The target is a cupin domain-containing protein from Actinomycetes, possibly just one domain of it.

Target sequence: MDLGVWEMTEGGMYDTEADEVFVVLSGRATVQFLSPGGSVESVQELGPHTLMRLTAGTRTRWDVTQTLRKIYLTAPGG

Starting nanobody, numbered sequentially along the chain: EVQLVESGGGLVQAGGSLRLSCAASGFTFSDHVMYWYRQAPGKEREWVAAISDEDKTFYADSVKGRFTISRDNSKNTVYLQMNSLKPEDTAVYYCNVPLPVDPERFNSYWGQGTQVTVSS

Predicted complex (target, then binder):
């Protein structure tokens, strides 16, 4: 298991996720979960104390509105 | 130039209703997800609702069942119907669109906001 802290300042990015569990320490963001075709399937708000699991291969869009810091756990290697 | 202009805010008693509008220009409106956010005094801006380019709707737990987001692509306008308003809904409401700048990044654009005040 890899343990880390991740931070993103205000802004937006697309990502392809790994298997991960995280808890948000501070900040605010909205994450869109995308289908393989690019359609929005769900939207989740992140804030302090949010606990979430990400599934490997999921396409996401992150819009950070206040610098987000999270502690994450990921499986080593693919 | 991307512009978002919110309107429809006001003073309303608890239990009342308001309908917000956000007129958009400067981008291809029908291609993008539109958002409503809100910010109460002394608090951080929080997400309220989203509507996709395919008219799928998504809501924060705090507003589910009370708020309805919709869009009219012929008018380049997104709406937020707010029913059963509570004092904790008091905030400046912002319209938001994230627009891509390259394949991996986007910028968010915000309106100036419209004040909603819910009195008890």
């Amino acid at each position: 298991m890899d343990l880390g802290v991740w931070e993103m300042t205000e802004g937006g990015m697309y990502d392809t996720e790994a298997d991960e569990v995280f808890v948000v320490l501070s900040g605010r963001a909205t994450v869109q979960f995308l289908s393989p075709g690019g359609s929005v399937e769900s939207v989740q708000e992140l804030g302090p104390h949010t606990l979430m699991r990400l599934t490997a291969g999921t396409r996401t869009r992150w819009d950070v509105t206040q610098t987000l810091r999270k502690i994450y756990l990921t499986a080593p290697g693919g | 130039e991307v512009q978002l202009v919110e309107s429809g805010g006001g003073l309303v008693q608890a239990g009342g209703s308001l309908r917000l509008s956000c007129a958009a220009s400067g981008f291809t409106f029908s291609d993008h997800v539109m958002y409503w956010y809100r910010q109460a005094p002394g608090k951080e801006r929080e997400w309220v609702a989203a509507i996709s380019d395919e008219d799928k709707t998504f809501y924060a737990d705090s507003v589910k069942g009370r708020f309805t987001i919709s869009r009219d692509n012929s008018k380049n306008t997104v709406y937020l119907q707010m029913n059963s308003l509570k004092p904790e809904d008091t905030a400046v409401y912002y319209c938001n669109v994230p627009l891509p700048v390259d394949p991996e990044r986007f910028n968010s654009y915000w309106g100036q906001g419209t004040q909603v005040t819910v009195s008890s």

Every structure and outcome here is a computed prediction, and no binding has been measured.

## Design 1: Ser52 to Asp

Substituting the binder's Ser52 to Asp, in CDR2, gives a design that underperforms the starting nanobody in silico. The serine rests against the target's Val40, whereas the aspartate version cannot be placed reliably on the target. A charge is probably a poor neighbour for valine's nonpolar side chain. The starting design remains the running best.

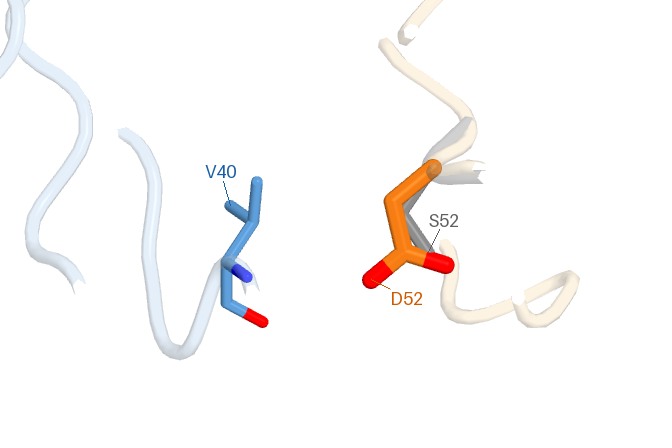
Ser52 to Asp, laid onto the earlier pose beside target Val40, with the old side chain gray, the new one orange and target residues blue. These views use one predicted model apiece and draw its polar contacts as dashes; a bond that most other predictions lack is treated as absent in the text.

## Design 2: Pro100 to Asp

In the binder's CDR3, changing Pro100 to Asp outperforms the running best by a wide margin in silico. Proline only grazes the target's Tyr14. Aspartate hydrogen bonds to that tyrosine and forms a salt bridge with the target's Arg61. These polar pairings plausibly outweigh the loss of a backbone hydrogen bond between binder Glu104 and Tyr14. Asp100 is carried forward.

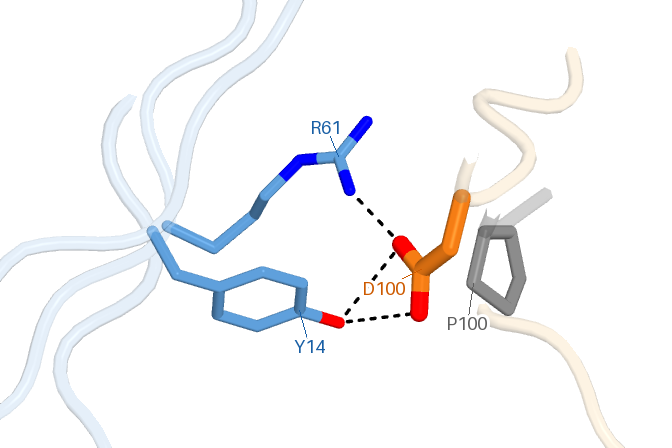
Pro100 to Asp, with target Tyr14 and Arg61.

## Design 3: Tyr35 to Asn

With Tyr35 to Asn in CDR1, the binder is far inferior by the score. The tyrosine lies against the target's Thr30 and hydrogen bonds to its Gln32. Asparagine, probably too short to reach, keeps no lasting contact. Other contacts shift too, and binder Trp47 loses its backbone hydrogen bond to target Glu45. Tyr35 stays.

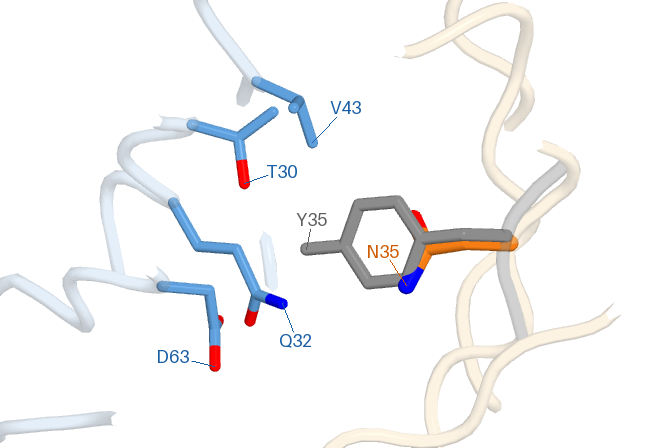
Tyr35 to Asn, with target Thr30, Gln32, Val43 and Asp63.

## Design 4: Glu104 to Asp

Shortening the binder's Glu104 to Asp, in CDR3, leaves the design about level with the running best. Neither residue engages the target consistently, and the charge is the same, so there seems little to gain or lose. The glutamate is retained.

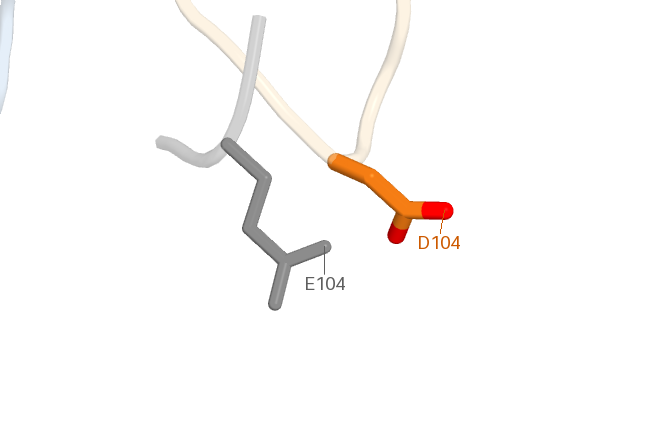
Glu104 to Asp, with the old binder laid onto the new pose and no target residue close enough to draw.

## Design 5: Ser30 to Asp, Asp55 to Gly, Pro98 to Phe

This design combines Ser30 to Asp, Asp55 to Gly and Pro98 to Phe, one in each of the binder's CDRs, and it outperforms the running best in silico. Positions 30 and 55 have no regular contact with the target before or after. At 98, proline touches only the target's Asp63, while phenylalanine spreads across Gly11, Asp63, Val64 and Thr65. Binder Tyr35 also gains hydrogen bonds to target Thr30 and Asp63.

The ring offers a plausible explanation, but the substitutions arrive together, so the gain cannot be assigned to any one. All three are carried forward.

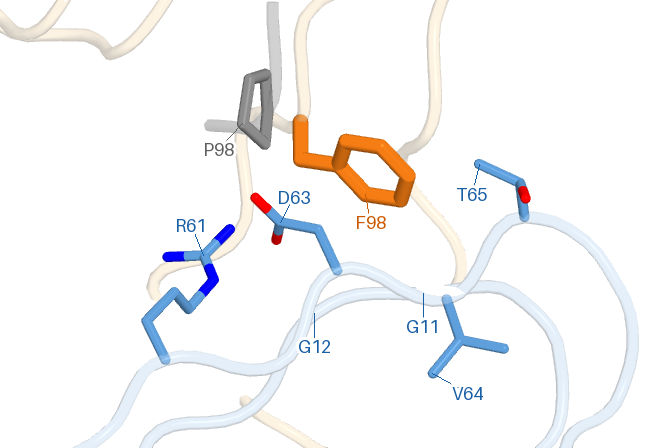
Pro98 to Phe, with target Gly11, Gly12, Arg61, Asp63, Val64 and Thr65.

## Design 6: Val33 to Thr, Phe98 to Gly, Asp100 to Pro

Making Val33 to Thr, Phe98 to Gly and Asp100 to Pro together leaves the binder far inferior by the score. Valine sits against the target's Gln32, which threonine only brushes. Glycine gives up the ring's broad footprint for a glancing contact with target Arg61, and binder Tyr35 loses its hold on target Thr30.

Asp100 no longer has a persistent contact in the running best, and proline makes none either. Lost packing is a likely cause, though the substitutions cannot be separated. None is kept.

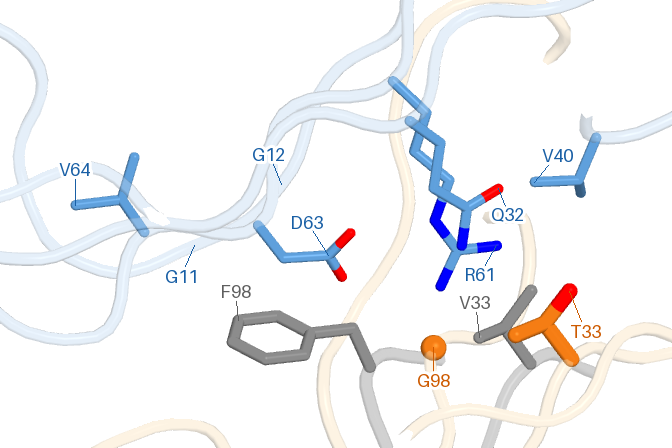
Phe98 to Gly and Val33 to Thr, with target Gly11, Gly12, Gln32, Val40, Arg61, Asp63 and Val64.

## Design 7: His32 to Ser

The binder's His32 to Ser, in CDR1, performs about the same as the running best in silico. Neither side chain stays in touch with the target, which may be why a smaller one is tolerated. His32 remains.

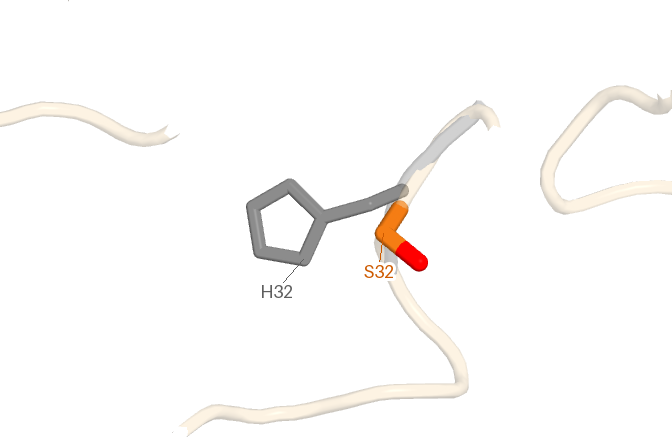
His32 to Ser, with no target residue near enough to draw.

## Design 8: Phe58 to Leu

Swapping the binder's Phe58 to Leu, in CDR2, underperforms heavily in silico. The phenylalanine lies along the target's Val40, Glu41, Ser42 and Val43, and with leucine the prediction settles on no dependable arrangement. Both residues are hydrophobic, which suggests that this stretch needs the breadth and flat shape of the ring. Phe58 is retained.

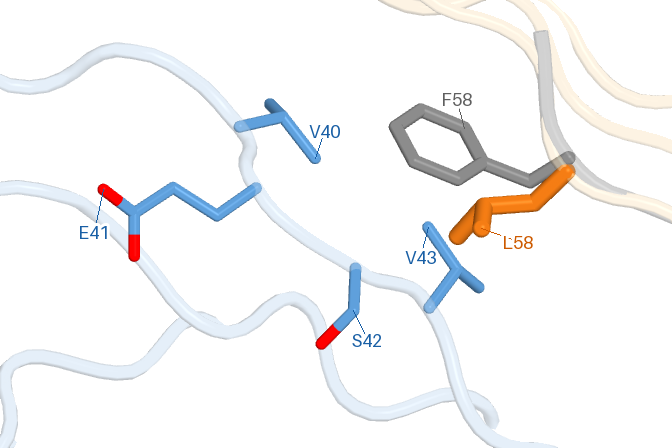
Phe58 to Leu, laid onto the earlier pose, with target Val40, Glu41, Ser42 and Val43.

## Design 9: Leu99 to Ala

Trimming the binder's Leu99 to Ala, in CDR3, gives a design that is superior by the score. Neither residue has a sustained contact with the target, so the contacts do not explain the gain. An effect on the loop's shape is possible, but only a guess. This design becomes the running best.

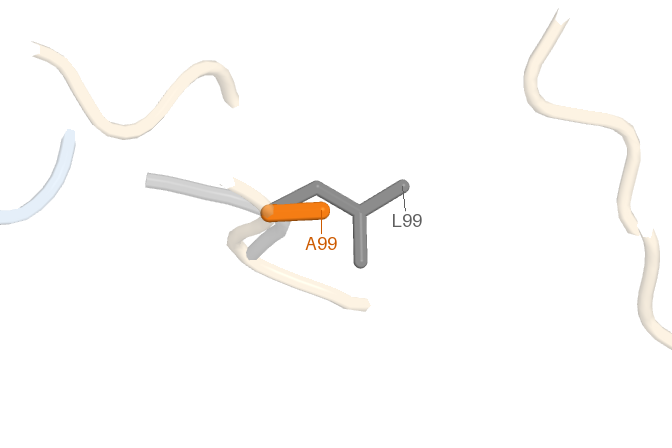
Leu99 to Ala, with no target residue close enough to draw.

## Design 10: Tyr35 to Phe, Glu54 to Arg, Phe106 to Pro

A binder carrying Tyr35 to Phe, Glu54 to Arg and Phe106 to Pro greatly underperforms the running best in silico. Its position on the target becomes uncertain, and each substitution could contribute.

Phenylalanine lacks the hydroxyl of Tyr35, which hydrogen bonds to target Thr30, Gln32 and Asp63. Arginine reverses the charge of Glu54, a hydrogen bond partner of target Ser39. Phe106 sits against target Gly12, Tyr14 and Arg61 and pairs backbone to backbone with Gly12, whereas proline has neither an aromatic ring nor a backbone NH. All three are discarded.

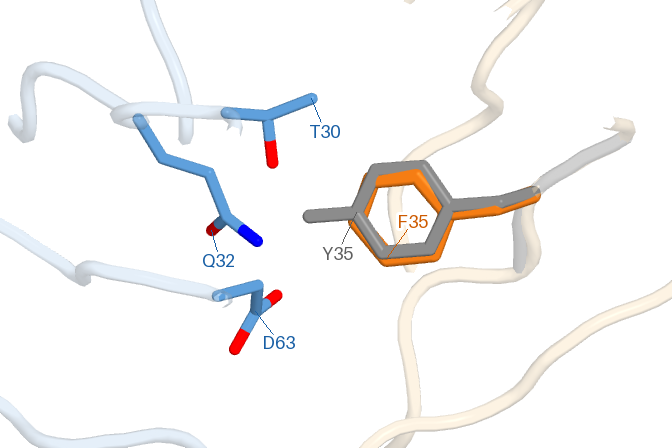
Tyr35 to Phe, laid onto the earlier pose, with target Thr30, Gln32 and Asp63.

## Design 11: Ser52 to Phe, Glu54 to Asn, Phe58 to His

Within the binder's CDR2, Ser52 to Phe, Glu54 to Asn and Phe58 to His together prove far inferior by the score. The original residues cover the target from Ser39 to Val43, while the variant yields no trustworthy complex. Phenylalanine may crowd Val40, asparagine may fall short of Ser39, and histidine offers a smaller, more polar ring. Their separate effects are unknown, and the running best stands.

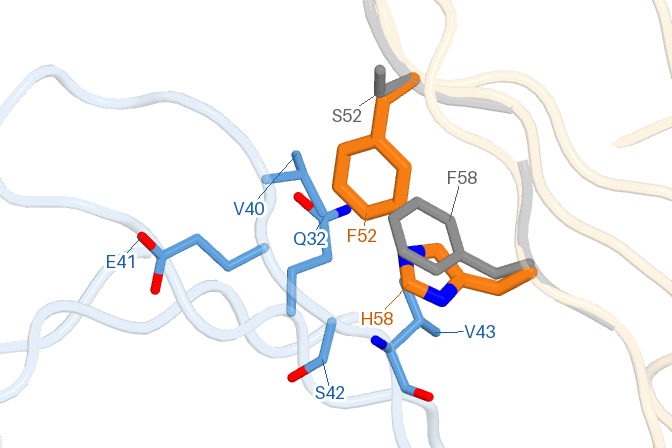
Phe58 to His and Ser52 to Phe, laid onto the earlier pose, with target Gln32, Val40, Glu41, Ser42 and Val43.

## Design 12: Phe98 to Gln

On its own, the binder's Phe98 to Gln underperforms by a large margin in silico. Glutamine preserves the backbone hydrogen bond to target Arg61, still touches Gly11 and Asp63, and adds Gly12. However, it loses Val64 and Thr65. A slim polar chain apparently cannot cover this patch as the ring does, and Phe98 stays.

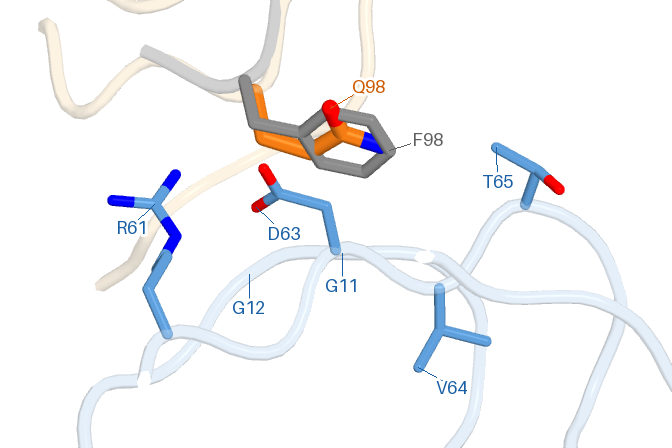
Phe98 to Gln, with target Gly11, Gly12, Arg61, Asp63, Val64 and Thr65.

## Design 13: Phe98 to Arg

At the same binder position, Phe98 to Arg is far inferior by the score. The target's Asp63, which the ring lies against, might seem an inviting partner for a positive charge, yet no reliable binding geometry emerges. As with glutamine, a flexible polar chain seems a poor replacement for a flat nonpolar face. The substitution is dropped.

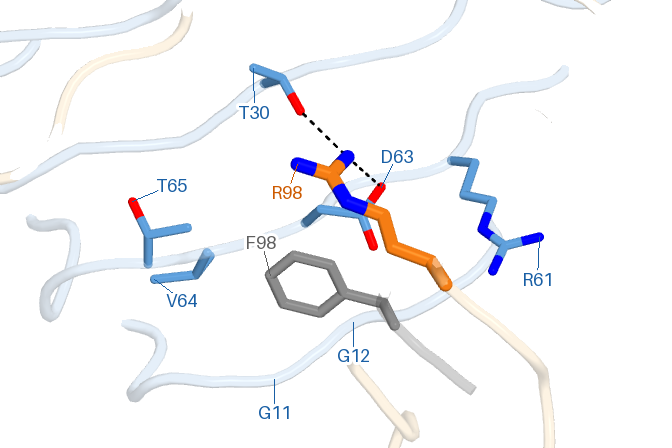
Phe98 to Arg, with target Gly11, Gly12, Thr30, Arg61, Asp63, Val64 and Thr65.

## Design 14: Tyr35 to Leu

Changing the binder's Tyr35 to Leu badly underperforms the running best in silico. Leucine cannot reproduce the tyrosine's hydrogen bonds to target Thr30, Gln32 and Asp63, and the modelled placement becomes doubtful. Taken with the asparagine result, this suggests the site needs both reach and a polar tip. The tyrosine is kept.

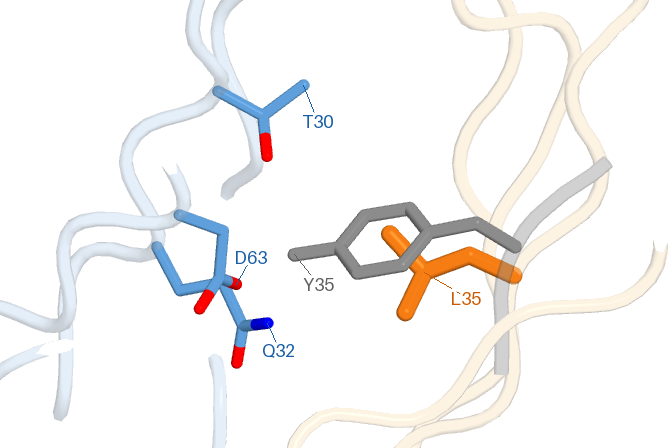
Tyr35 to Leu, with target Thr30, Gln32 and Asp63.

## Design 15: Lys56 to Arg, Phe58 to Leu, Phe98 to Ile

Together, Lys56 to Arg, Phe58 to Leu and Phe98 to Ile make the binder far inferior by the score. Lys56 hydrogen bonds to the backbone of target Glu41, and both phenylalanines supply broad contact, but the variant has no well-defined fit. Leu58 alone was very costly in an earlier design and could account for this, so little is learned about Arg56 or Ile98. None is carried forward.

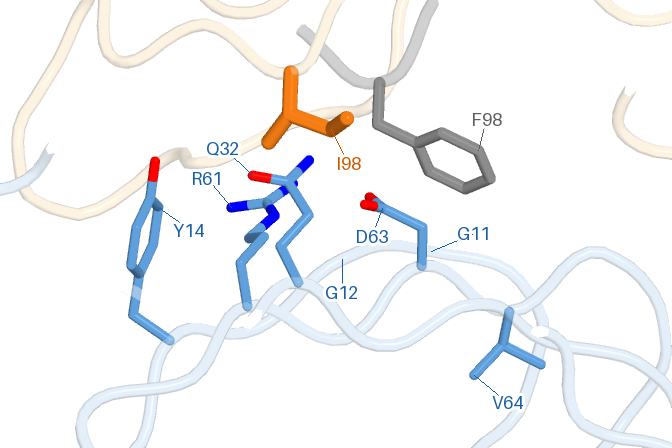
Phe98 to Ile, with target Gly11, Gly12, Tyr14, Gln32, Arg61, Asp63 and Val64.

## Design 16: Phe58 to Tyr

The binder's Phe58 to Tyr underperforms in silico, though less severely than leucine did. Tyrosine still lies on target Val40, Ser42 and Val43, and adds a hydrogen bond to the Val40 backbone. Binder Arg105 also gains hydrogen bonds to the backbone of target Thr9 and Glu10.

However, the ring loses Glu41, and binder Trp47 loses target Val43. The hydroxyl may disturb the packing by more than the new bonds repay. Phe58 remains.

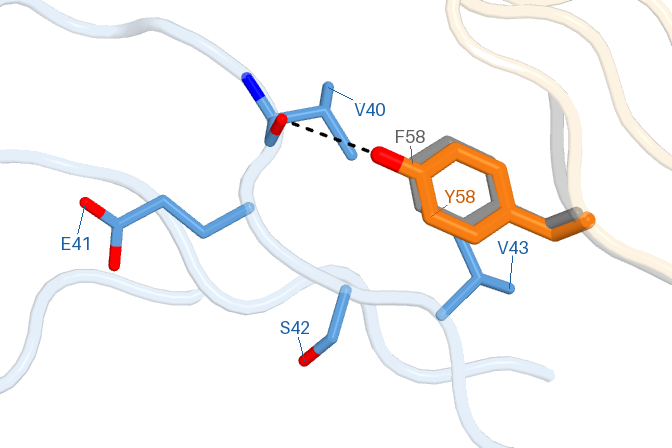
Phe58 to Tyr, with target Val40, Glu41, Ser42 and Val43.

## The overall best and what the target wants

Design 9 is the best overall, far superior to the start by the score and with a confidently predicted interface. It carries Ser30 to Asp, Asp55 to Gly, Pro98 to Phe, Leu99 to Ala and Pro100 to Asp.

Final sequence: EVQLVESGGGLVQAGGSLRLSCAASGFTFDDHVMYWYRQAPGKEREWVAAISDEGKTFYADSVKGRFTISRDNSKNTVYLQMNSLKPEDTAVYYCNVFADVDPERFNSYWGQGTQVTVSS

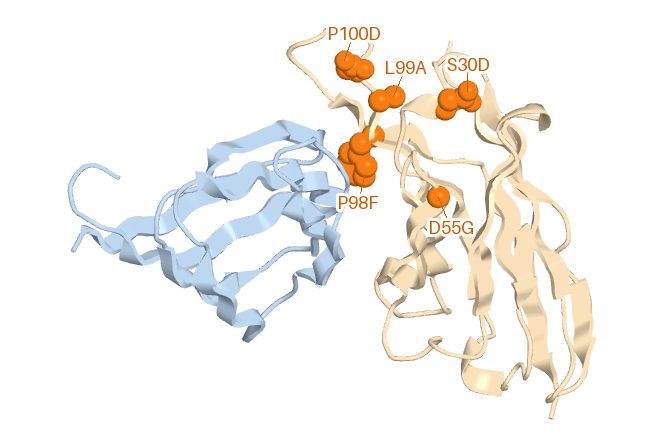
The final complex, with the target pale blue, the binder pale orange and side chains that differ from the start as orange spheres.

The predictions favor an interface built on aromatic binder residues. Tyr35 supplies a ring and a hydroxyl for the target's Thr30, Gln32 and Asp63. Phe58 covers the target from Val40 to Val43, and Phe98 covers Gly11 and Asp63 to Thr65. Binder Trp47, Phe106 and Trp110 add further contact, though their individual importance is untested.

Around this core, the predictions favor keeping a small, uncharged Ser52 beside target Val40. They also prefer Ala99 and Asp100 in the binder's CDR3, although neither holds a lasting contact in the final model. Binder positions 32 and 104 tolerate the substitutions tried.

The predictions argue against a negative charge at binder position 52, shorter side chains at 35, leucine or an added hydroxyl at 58, and flexible polar chains at 98. On this target, new hydrogen bonds appear to be a poor trade when they cost well-fitted aromatic packing.